The target was a Deinococcus proteinase inhibitor I42 chagasin domain-containing protein, or possibly one domain of it: MKRIILLLSLPFATLLSSATTPPVVEAHALAHTFGGVLLQASFLPRGRDNLTGVWYEGGHAKLMRCSPRCEVIKKVPLEGPLMIGQDSTYRVVMAGSFRSGQRLKVMLRFDDLQLVTLTVPVND

The starting binder was a 126-residue nanobody: EVQLLESGGGLVQPGGSLRLSCAASGFTFSTSSMSWVRQAPGKGPEWVSGILIAPPFIYYADSVQGRFTISRDNSKNTLYLQMNSLRAEDTAVYYCARLRVIRLSPDTYYYTIESRGQGTLVTVSS

Backbone model:
């Protein structure tokens, strides 16, 4: 016997009102590294946010925290300006073979249904 | 008037399959980025999958990767979500969403929901 389940879901207006301005992202390059490339970029969030995923044409990138050993993480906290690159604590790594000068399409997902896409060159 | 009408939800056992459809009207479907968003009871909305146009890109949430397939038929102005190997955690209201794209710079685009339908309920339960 089914009971009527009272689903307390957010109203339609709340879904629309949850849209926020994404972090400002300045992607500089994809740098060669062992087994692929890593993203060199800066993030300027408008408040606390998280980078929750990164995709490219060849798959799903790994988000890492290196301190000093690297481990895969589910999200990169953005509590203020953050730079990522070859020597940063947080890294975004894409596996595969990439040509210098190739322009790679990358999608970034943040909290609260925020999506940003970038076209980023692979360094020499 | 923009309309998005989801259908295909229902009750299904774990491991089962459903195919959701979203009939679109009132805009140029073939050039619009589209997405599926779901909201589980007591939780905020989350992206499930999307077909982005600028640049062309299909994505899936980690929790559905390998089990769900998004597709579109531009001749029928219809977006689809094939859901296989369903789990109790997939129980939610599923919304079809038309995305607004904002060019932030020559190489950077921001996507947000411009409009969505009323949703279709998917319940995965024994």
């Amino acid at each position: 016997m089914k009971r009527i389940i009272l689903l307390l879901s957010l109203p339609f207006a709340t879904l629309l009102s949850s849209a926020t301005t994404p972090p400002v992202v300045e992607a500089h390059a994809l740098a060669h590294t062992f087994g692929g490339v890593l993203l060199q970029a800066s993030f300027l969030p408008r408040g606390r946010d998280n980078l929750t995923g990164v995709w490219y044409e060849g798959g799903h990138a790994k988000l890492m925290r290196c301190s000093p050993r690297c481990e895969v993480i589910k999200k990169v906290p953005l509590e203020g300006p953050l730079m990522i690159g070859q020597d940063s604590t947080y890294r975004v790594v894409m596996a595969g073979s990439f040509r210098s000068g190739q322009r790679l399409k990358v999608m970034l997902r943040f909290d609260d249904l925020q999506l940003v896409t970038l076209t980023v060159p692979v360094n020499d | 008037e923009v309309q998005l009408l989801e259908s295909g939800g229902g009750l299904v056992q774990p491991g089962g399959s459903l195919r959701l459809s979203c009939a679109a009207s009132g805009f140029t479907f073939s050039t619009s980025s589209m997405s599926w968003v779901r909201q589980a009871p007591g939780k905020g909305p989350e992206w499930v999958s999307g077909i982005l146009i600028a640049p062309p890109f299909i994505y899936y949430a980690d929790s559905v990767q390998g089990r769900f397939t998004i597709s579109r038929d531009n001749s029928k102005n219809t977006l689809y979500l094939q859901m296989n190997s369903l789990r109790a955690e997939d129980t939610a209201v599923y919304y079809c969403a038309r995305l607004r794209v904002i060019r932030l710079s020559p190489d950077t685009y921001y996507y947000t929901i411009e409009s969505r339908g009323q949703g279709t309920l998917v319940t995965v339960s024994s």

Every structure and outcome here was computed, and none was measured. Residues are numbered sequentially along each chain, not by an antibody scheme.

The site consisted mostly of target strands, bordered by loops. The binder's third variable loop, CDR3, ran alongside one strand, where D107, Y109 and Y111 made backbone-to-backbone hydrogen bonds with target T119, T117 and L115, respectively. Binder D107 also formed a salt bridge with target R103. From CDR2, L52, F57 and Y59 gathered around target M107, while framework residues V37, P45 and W47 lay against target L113.

Each round made its swaps on the parent, meaning the best design so far.

## Round 1: D107L/Y109N

Swapping in D107L/Y109N was predicted to leave a far weaker binder. In the parent, both positions paired with the target's backbone, and D107 also reached target R103. Leucine cannot form that salt bridge, which may have contributed. The variant could not be placed reliably on the target, however, so its contacts were unknown. It was dropped.

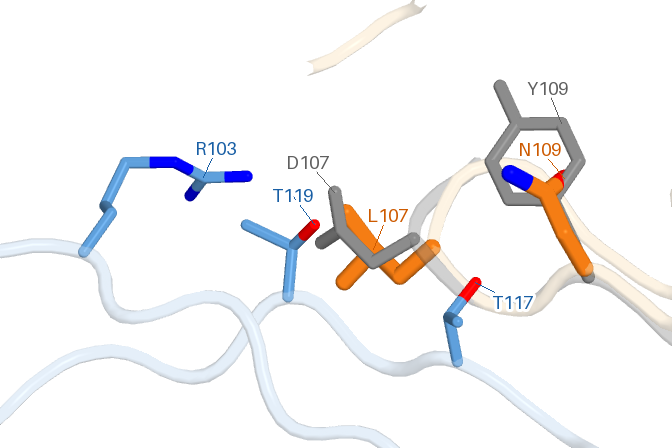
D107L/Y109N near target R103, T117 and T119, with old side chains in gray, new ones in orange and target residues in blue. These views use one predicted model apiece and draw its polar contacts as dashes; the text goes by what most predictions agree on, which may be fewer bonds.

## Round 2: D107G/Y111F

The binder was altered by D107G/Y111F, and its predicted grip loosened. Binder G107 only grazed target T117, L118 and T119, having lost both the salt bridge and the backbone bond. Glycine's flexibility may have let this end of the pairing fray. Binder F111 kept its backbone bond to target L115 and its packing on T117, but no longer packed against L115. Either swap could have mattered, and neither was kept.

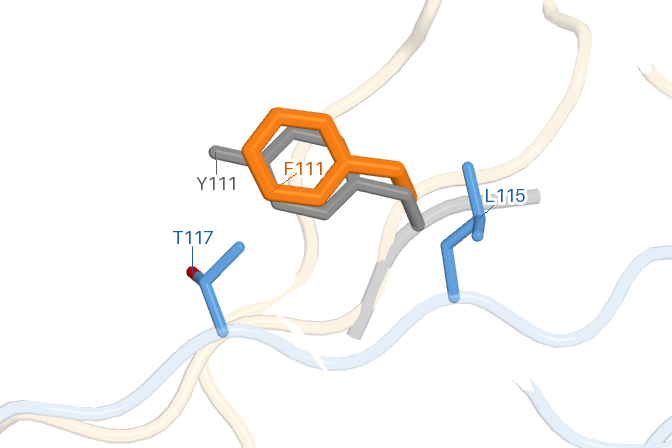
Y111F beside target L115 and T117.

## Round 3: D107S/Y109S

Carrying D107S/Y109S, the binder was predicted to underperform the parent. Both serines preserved the backbone pairing, and binder S109 added a hydrogen bond to target T117. Elsewhere, binder I113 met target L16, and binder Y110 left target Q114. Binder S107 lacked aspartate's salt bridge and its packing on target T119, suggesting that backbone bonds alone could not replace them. The parent stayed.

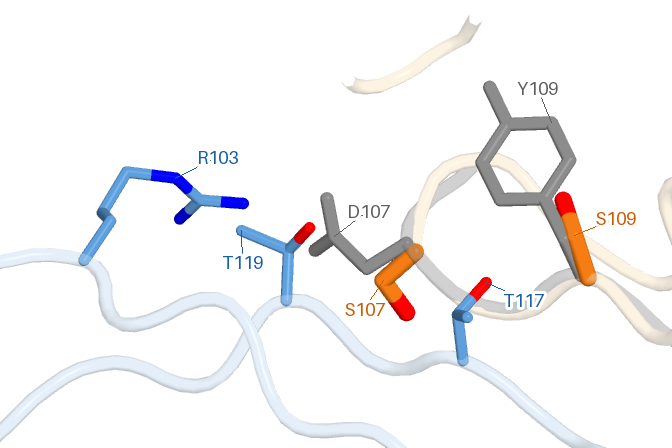
D107S/Y109S with target R103, T117 and T119.

## Round 4: Y109F/Y111R

The Y109F/Y111R variant's computed affinity sank far below the parent's. No dependable arrangement of the complex emerged to explain why. Y109F removed only a hydroxyl, whereas Y111R put a flexible, charged chain where a ring had rested on target L115 and T117. Chemistry made arginine the likelier cause, though the pair did not isolate it. Both swaps were discarded.

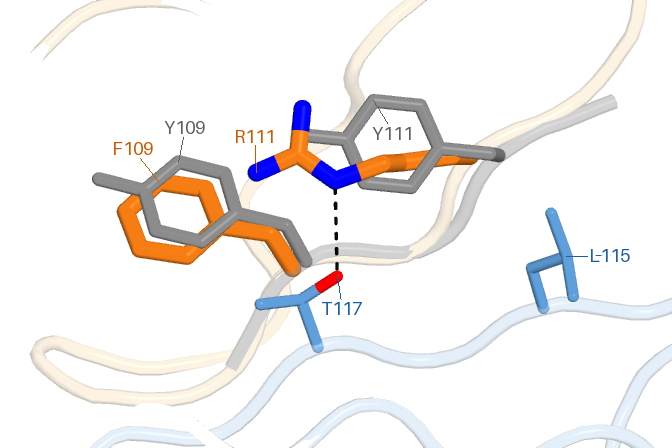
Y109F/Y111R near target L115 and T117.

## Round 5: L52V/Y59T

With L52V/Y59T, the complex was expected to be much less stable. Binder L52 and Y59 had both covered target M107, and Y59 also touched target L115. Shortening both side chains may have left that hydrophobic patch poorly covered, but the variant's placement was too uncertain to tell. The starting design remained the parent.

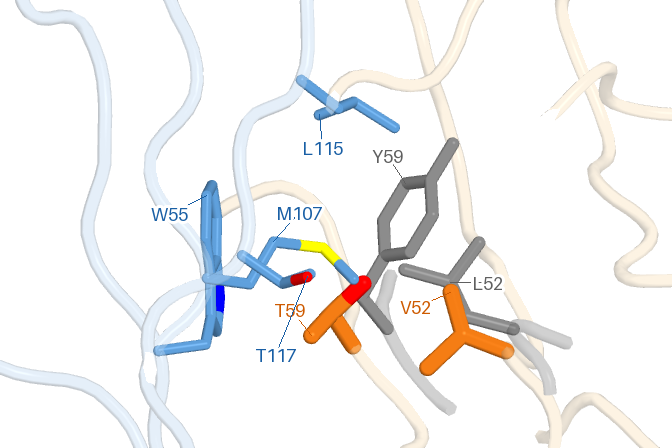
L52V/Y59T among target W55, M107, L115 and T117.

## Round 6: Y110S/E114A

Swapping in Y110S/E114A gave a stronger predicted binder. Binder Y110 had hydrogen-bonded to the backbone of target T20 and packed on P22 and Q114, whereas serine merely brushed target P22, Q114 and L115. Binder position 114 made no lasting contact before or after, while binder Y95 gained packing on target F12.

The local contacts did not explain the gain. Removing a bulky ring or a charge may have helped CDR3 settle. Both swaps were carried forward in the new parent.

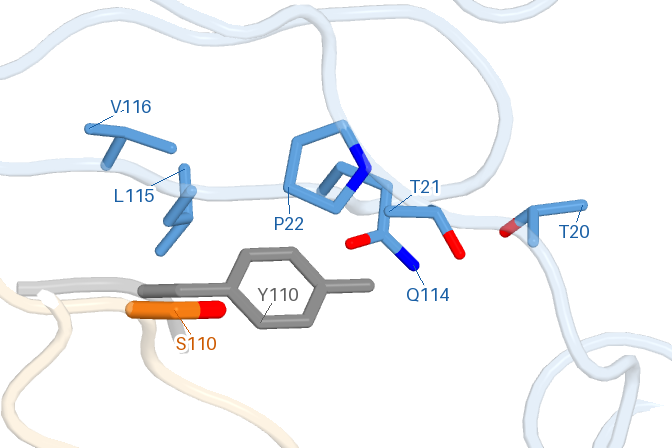
Y110S near target T20, P22, Q114 and L115.

## Round 7: S110K/I113L

S110K/I113L loosened the binder's modelled grip. Binder K110 recovered the backbone bond to target T20 and the packing on P22. Binder L113 kept isoleucine's contact with target L16 and added F12. These added contacts did not account for the decline, although confining a long, charged lysine can cost more than its contacts return. The parent was retained.

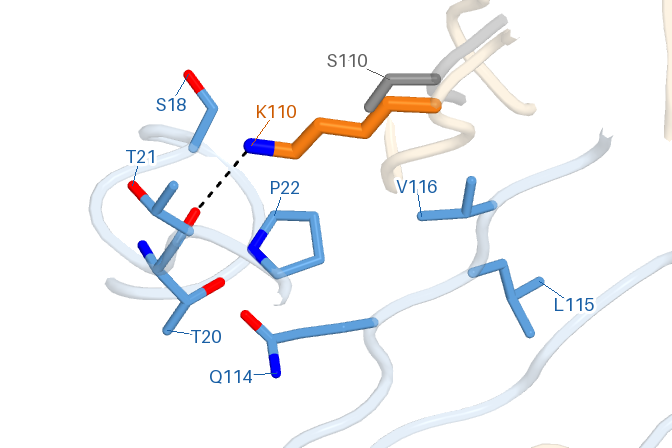
S110K near target T20, P22 and Q114.

## Round 8: D107S/Y109S

On the updated parent, D107S/Y109S again underperformed in predicted binding. The serines held the backbone bonds to target T119 and T117, but the salt bridge to target R103 and the packing on T119 disappeared. Seeing this on two parents strengthened the case for binder D107, without separating the swaps. Neither was adopted.

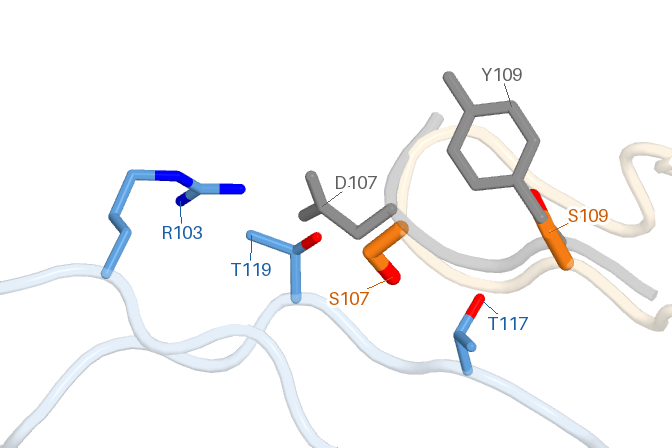
D107S/Y109S beside target R103, T117 and T119.

## Round 9: F57L/L99Y

The F57L/L99Y variant's predicted affinity rose above the parent's. Binder F57 had touched target W55, Y56, K105 and M107, and leucine kept only K105. Binder L99 had lacked a steady partner, but the longer tyrosine reached target L115.

The binder also shifted on the target. Its W47 moved from target L113 and L115 to W55 and M107, its L52 gained target M107, and its P45 left target L113. The new ring may have supplied a hydrophobic anchor while the smaller residue at binder 57 allowed the move. This variant became the parent.

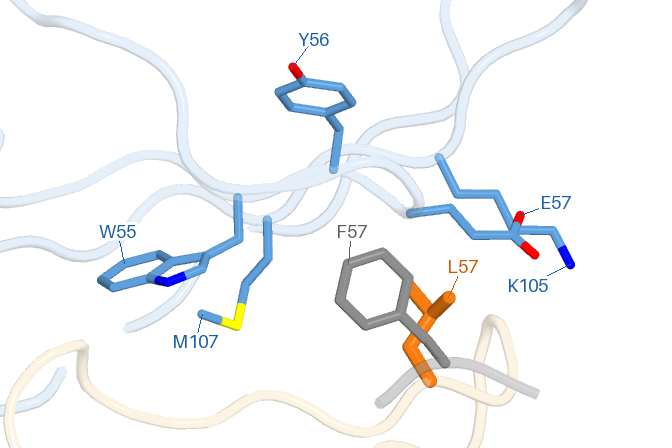
F57L among target W55, Y56, K105 and M107.

## Round 10: P56D/I113L

Once the binder acquired P56D/I113L, the complex was predicted to be more stable. Little changed at the swapped positions: binder 56 still skimmed target K105, and binder 113 still packed on target L113. Elsewhere, binder Y99 gained a hydrogen bond to the backbone of target L113, and binder Y111 gained packing on target V116 and a hydrogen bond to T117. Binder W47 lost target W55.

The benefit may therefore have been indirect, through a better seating of CDR3 along the strand. Both swaps passed into the new parent.

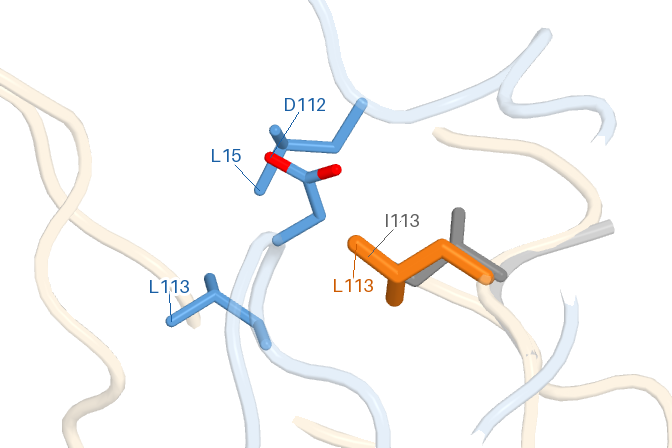
Binder I113L near target L15, D112 and L113.

## Round 11: A54D/Y109S

Swapping in A54D/Y109S left an about equally good predicted binder. Binder D54 lost alanine's faint contact with target T117, while binder S109 kept the backbone bond to it. Binder W47 and Y59 picked up target W55 and Y56, respectively.

Binder position 109 thus seemed to work mainly through its backbone, which pointed to D107S as the likelier liability in rounds 3 and 8. The parent was unchanged.

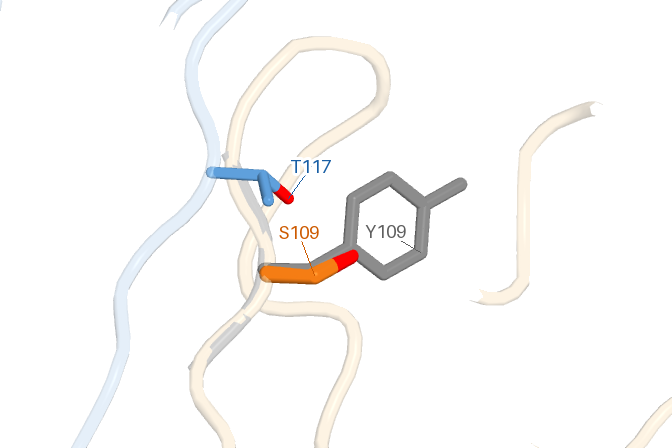
Y109S beside target T117.

## Round 12: Y111R/S115M

The binder was altered by Y111R/S115M, and its computed grip loosened greatly. Binder Y111 had packed along target L115, V116 and T117 and hydrogen-bonded to that strand, whereas binder S115 had hardly reached target L16. The variant had no trustworthy bound structure. Still, a second large loss involving Y111R suggested that arginine suited this uncharged surface poorly. The variant was set aside.

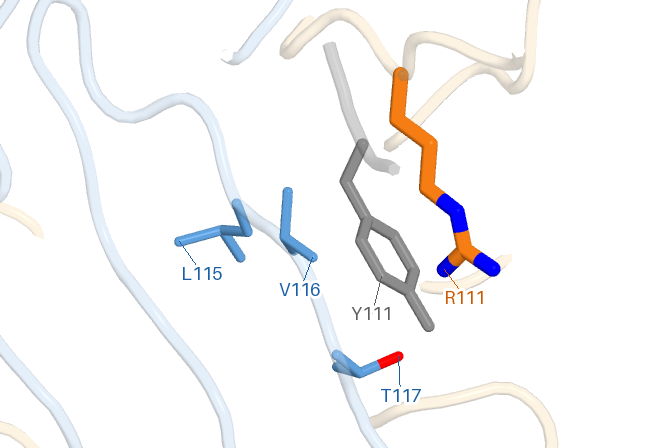
Y111R near target L115, V116 and T117, with the variant laid onto the parent's pose.

## Round 13: L52V/A54H

The binder carrying L52V/A54H roughly matched the parent in predicted binding. Binder V52 traded leucine's contacts with target M107 and L115 for T117. Binder H54 made a backbone hydrogen bond to target T117, and binder W47 regained target W55. These gains may have offset the lost packing.

Tolerance of L52V here cast suspicion on Y59T in round 5, although both the parent and the accompanying swap differed. Neither swap was carried forward.

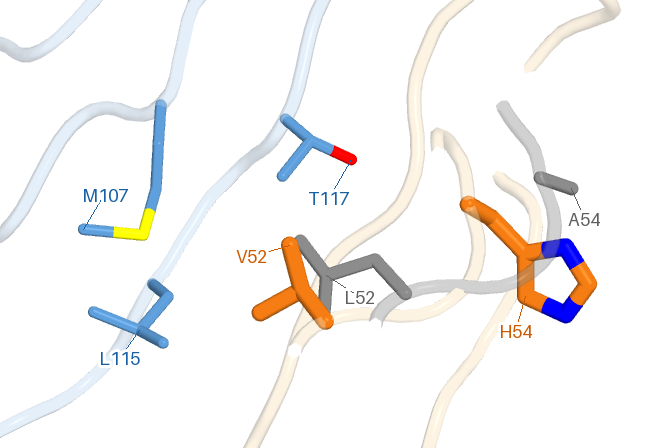
L52V/A54H with target M107, L115 and T117.

## Round 14: Y99L/S110R

The Y99L/S110R variant's expected affinity fell far below the parent's. Binder L99 lost tyrosine's hydrogen bond to target L113 and its packing on L115, while binder R110 packed on target P22 just as serine had. Binder P45 and W47 gained contacts around target L113 and R109, but binder L52, L57 and Y111 lost target L115, K105 and V116, respectively.

Losing the tyrosine plausibly unsettled the wider interface, and arginine added bulk and charge without a new partner. The parent stood.

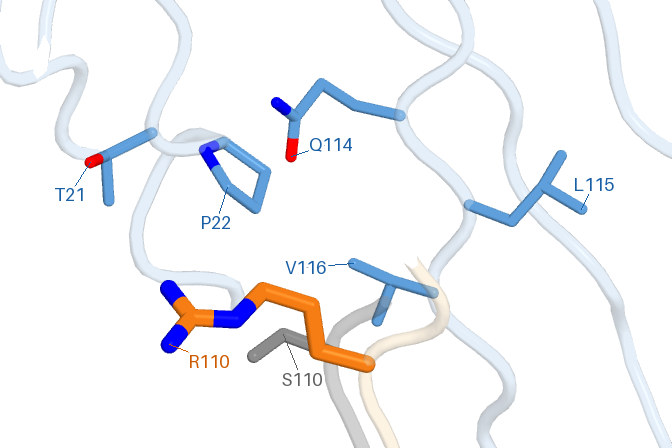
S110R near target T21, P22 and Q114.

## Round 15: Y99L/L113I

With Y99L/L113I, the modelled complex was less stable. Binder L99 again had no steady contact, and binder I113 only brushed target L16, S18 and L113. The binder shifted, with its P45 and W47 gaining the same contacts as in round 14, while its V37, L52 and L57 lost target L113, L115 and K105, respectively.

Two declines sharing Y99L supported a role for the tyrosine, and the steeper one in round 14 hinted that S110R carried its own cost. The parent was kept.

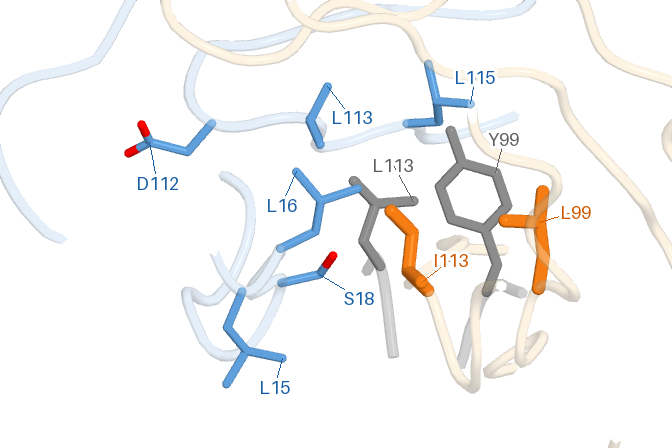
Binder Y99L/L113I near target L16, S18, L113 and L115.

## What this target wants

The best design came from round 10 and carried P56D/F57L/L99Y/Y110S/I113L/E114A. It was predicted to bind far better than the start, with a confidently modelled interface.

Its sequence was: EVQLLESGGGLVQPGGSLRLSCAASGFTFSTSSMSWVRQAPGKGPEWVSGILIAPDLIYYADSVQGRFTISRDNSKNTLYLQMNSLRAEDTAVYYCARYRVIRLSPDTYSYTLASRGQGTLVTVSS

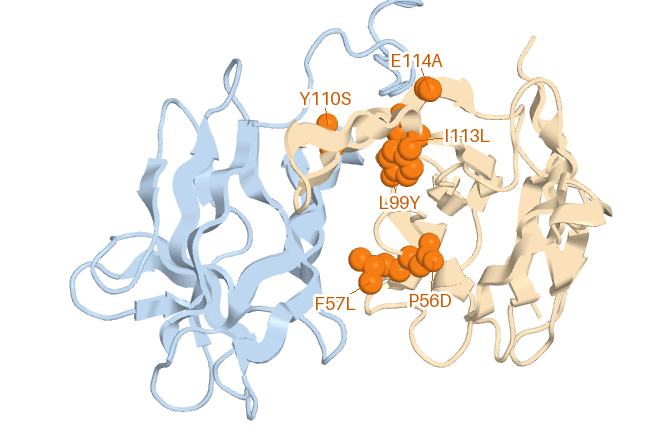
The whole final complex, with the target in pale blue, the binder in pale orange and side chains that differ from the start as orange spheres.

The predictions favored a CDR3 whose backbone at 107, 109 and 111 paired with target T119, T117 and L115. The preferred binder side chains were aspartate at 107, opposite target R103, and tyrosines at 99 and 111, which combined ring packing with hydrogen bonds along that strand. Small serine suited binder 110, and binder 109 appeared able to do without its ring.

Around this core, the favored design covered target M107, L113 and L115 with hydrophobic and aromatic side chains from binder V37, W47, L52, Y59 and L113. Binder P55 and L57 rested on target K105, and binder D62 hydrogen-bonded to target H60.

The predictions argued against removing the binder's charge at 107, placing arginine at 111, returning to leucine at 99, putting long basic residues at 110, or shortening 52 and 59 together. Because swaps always came in pairs, each single-position preference remained an inference.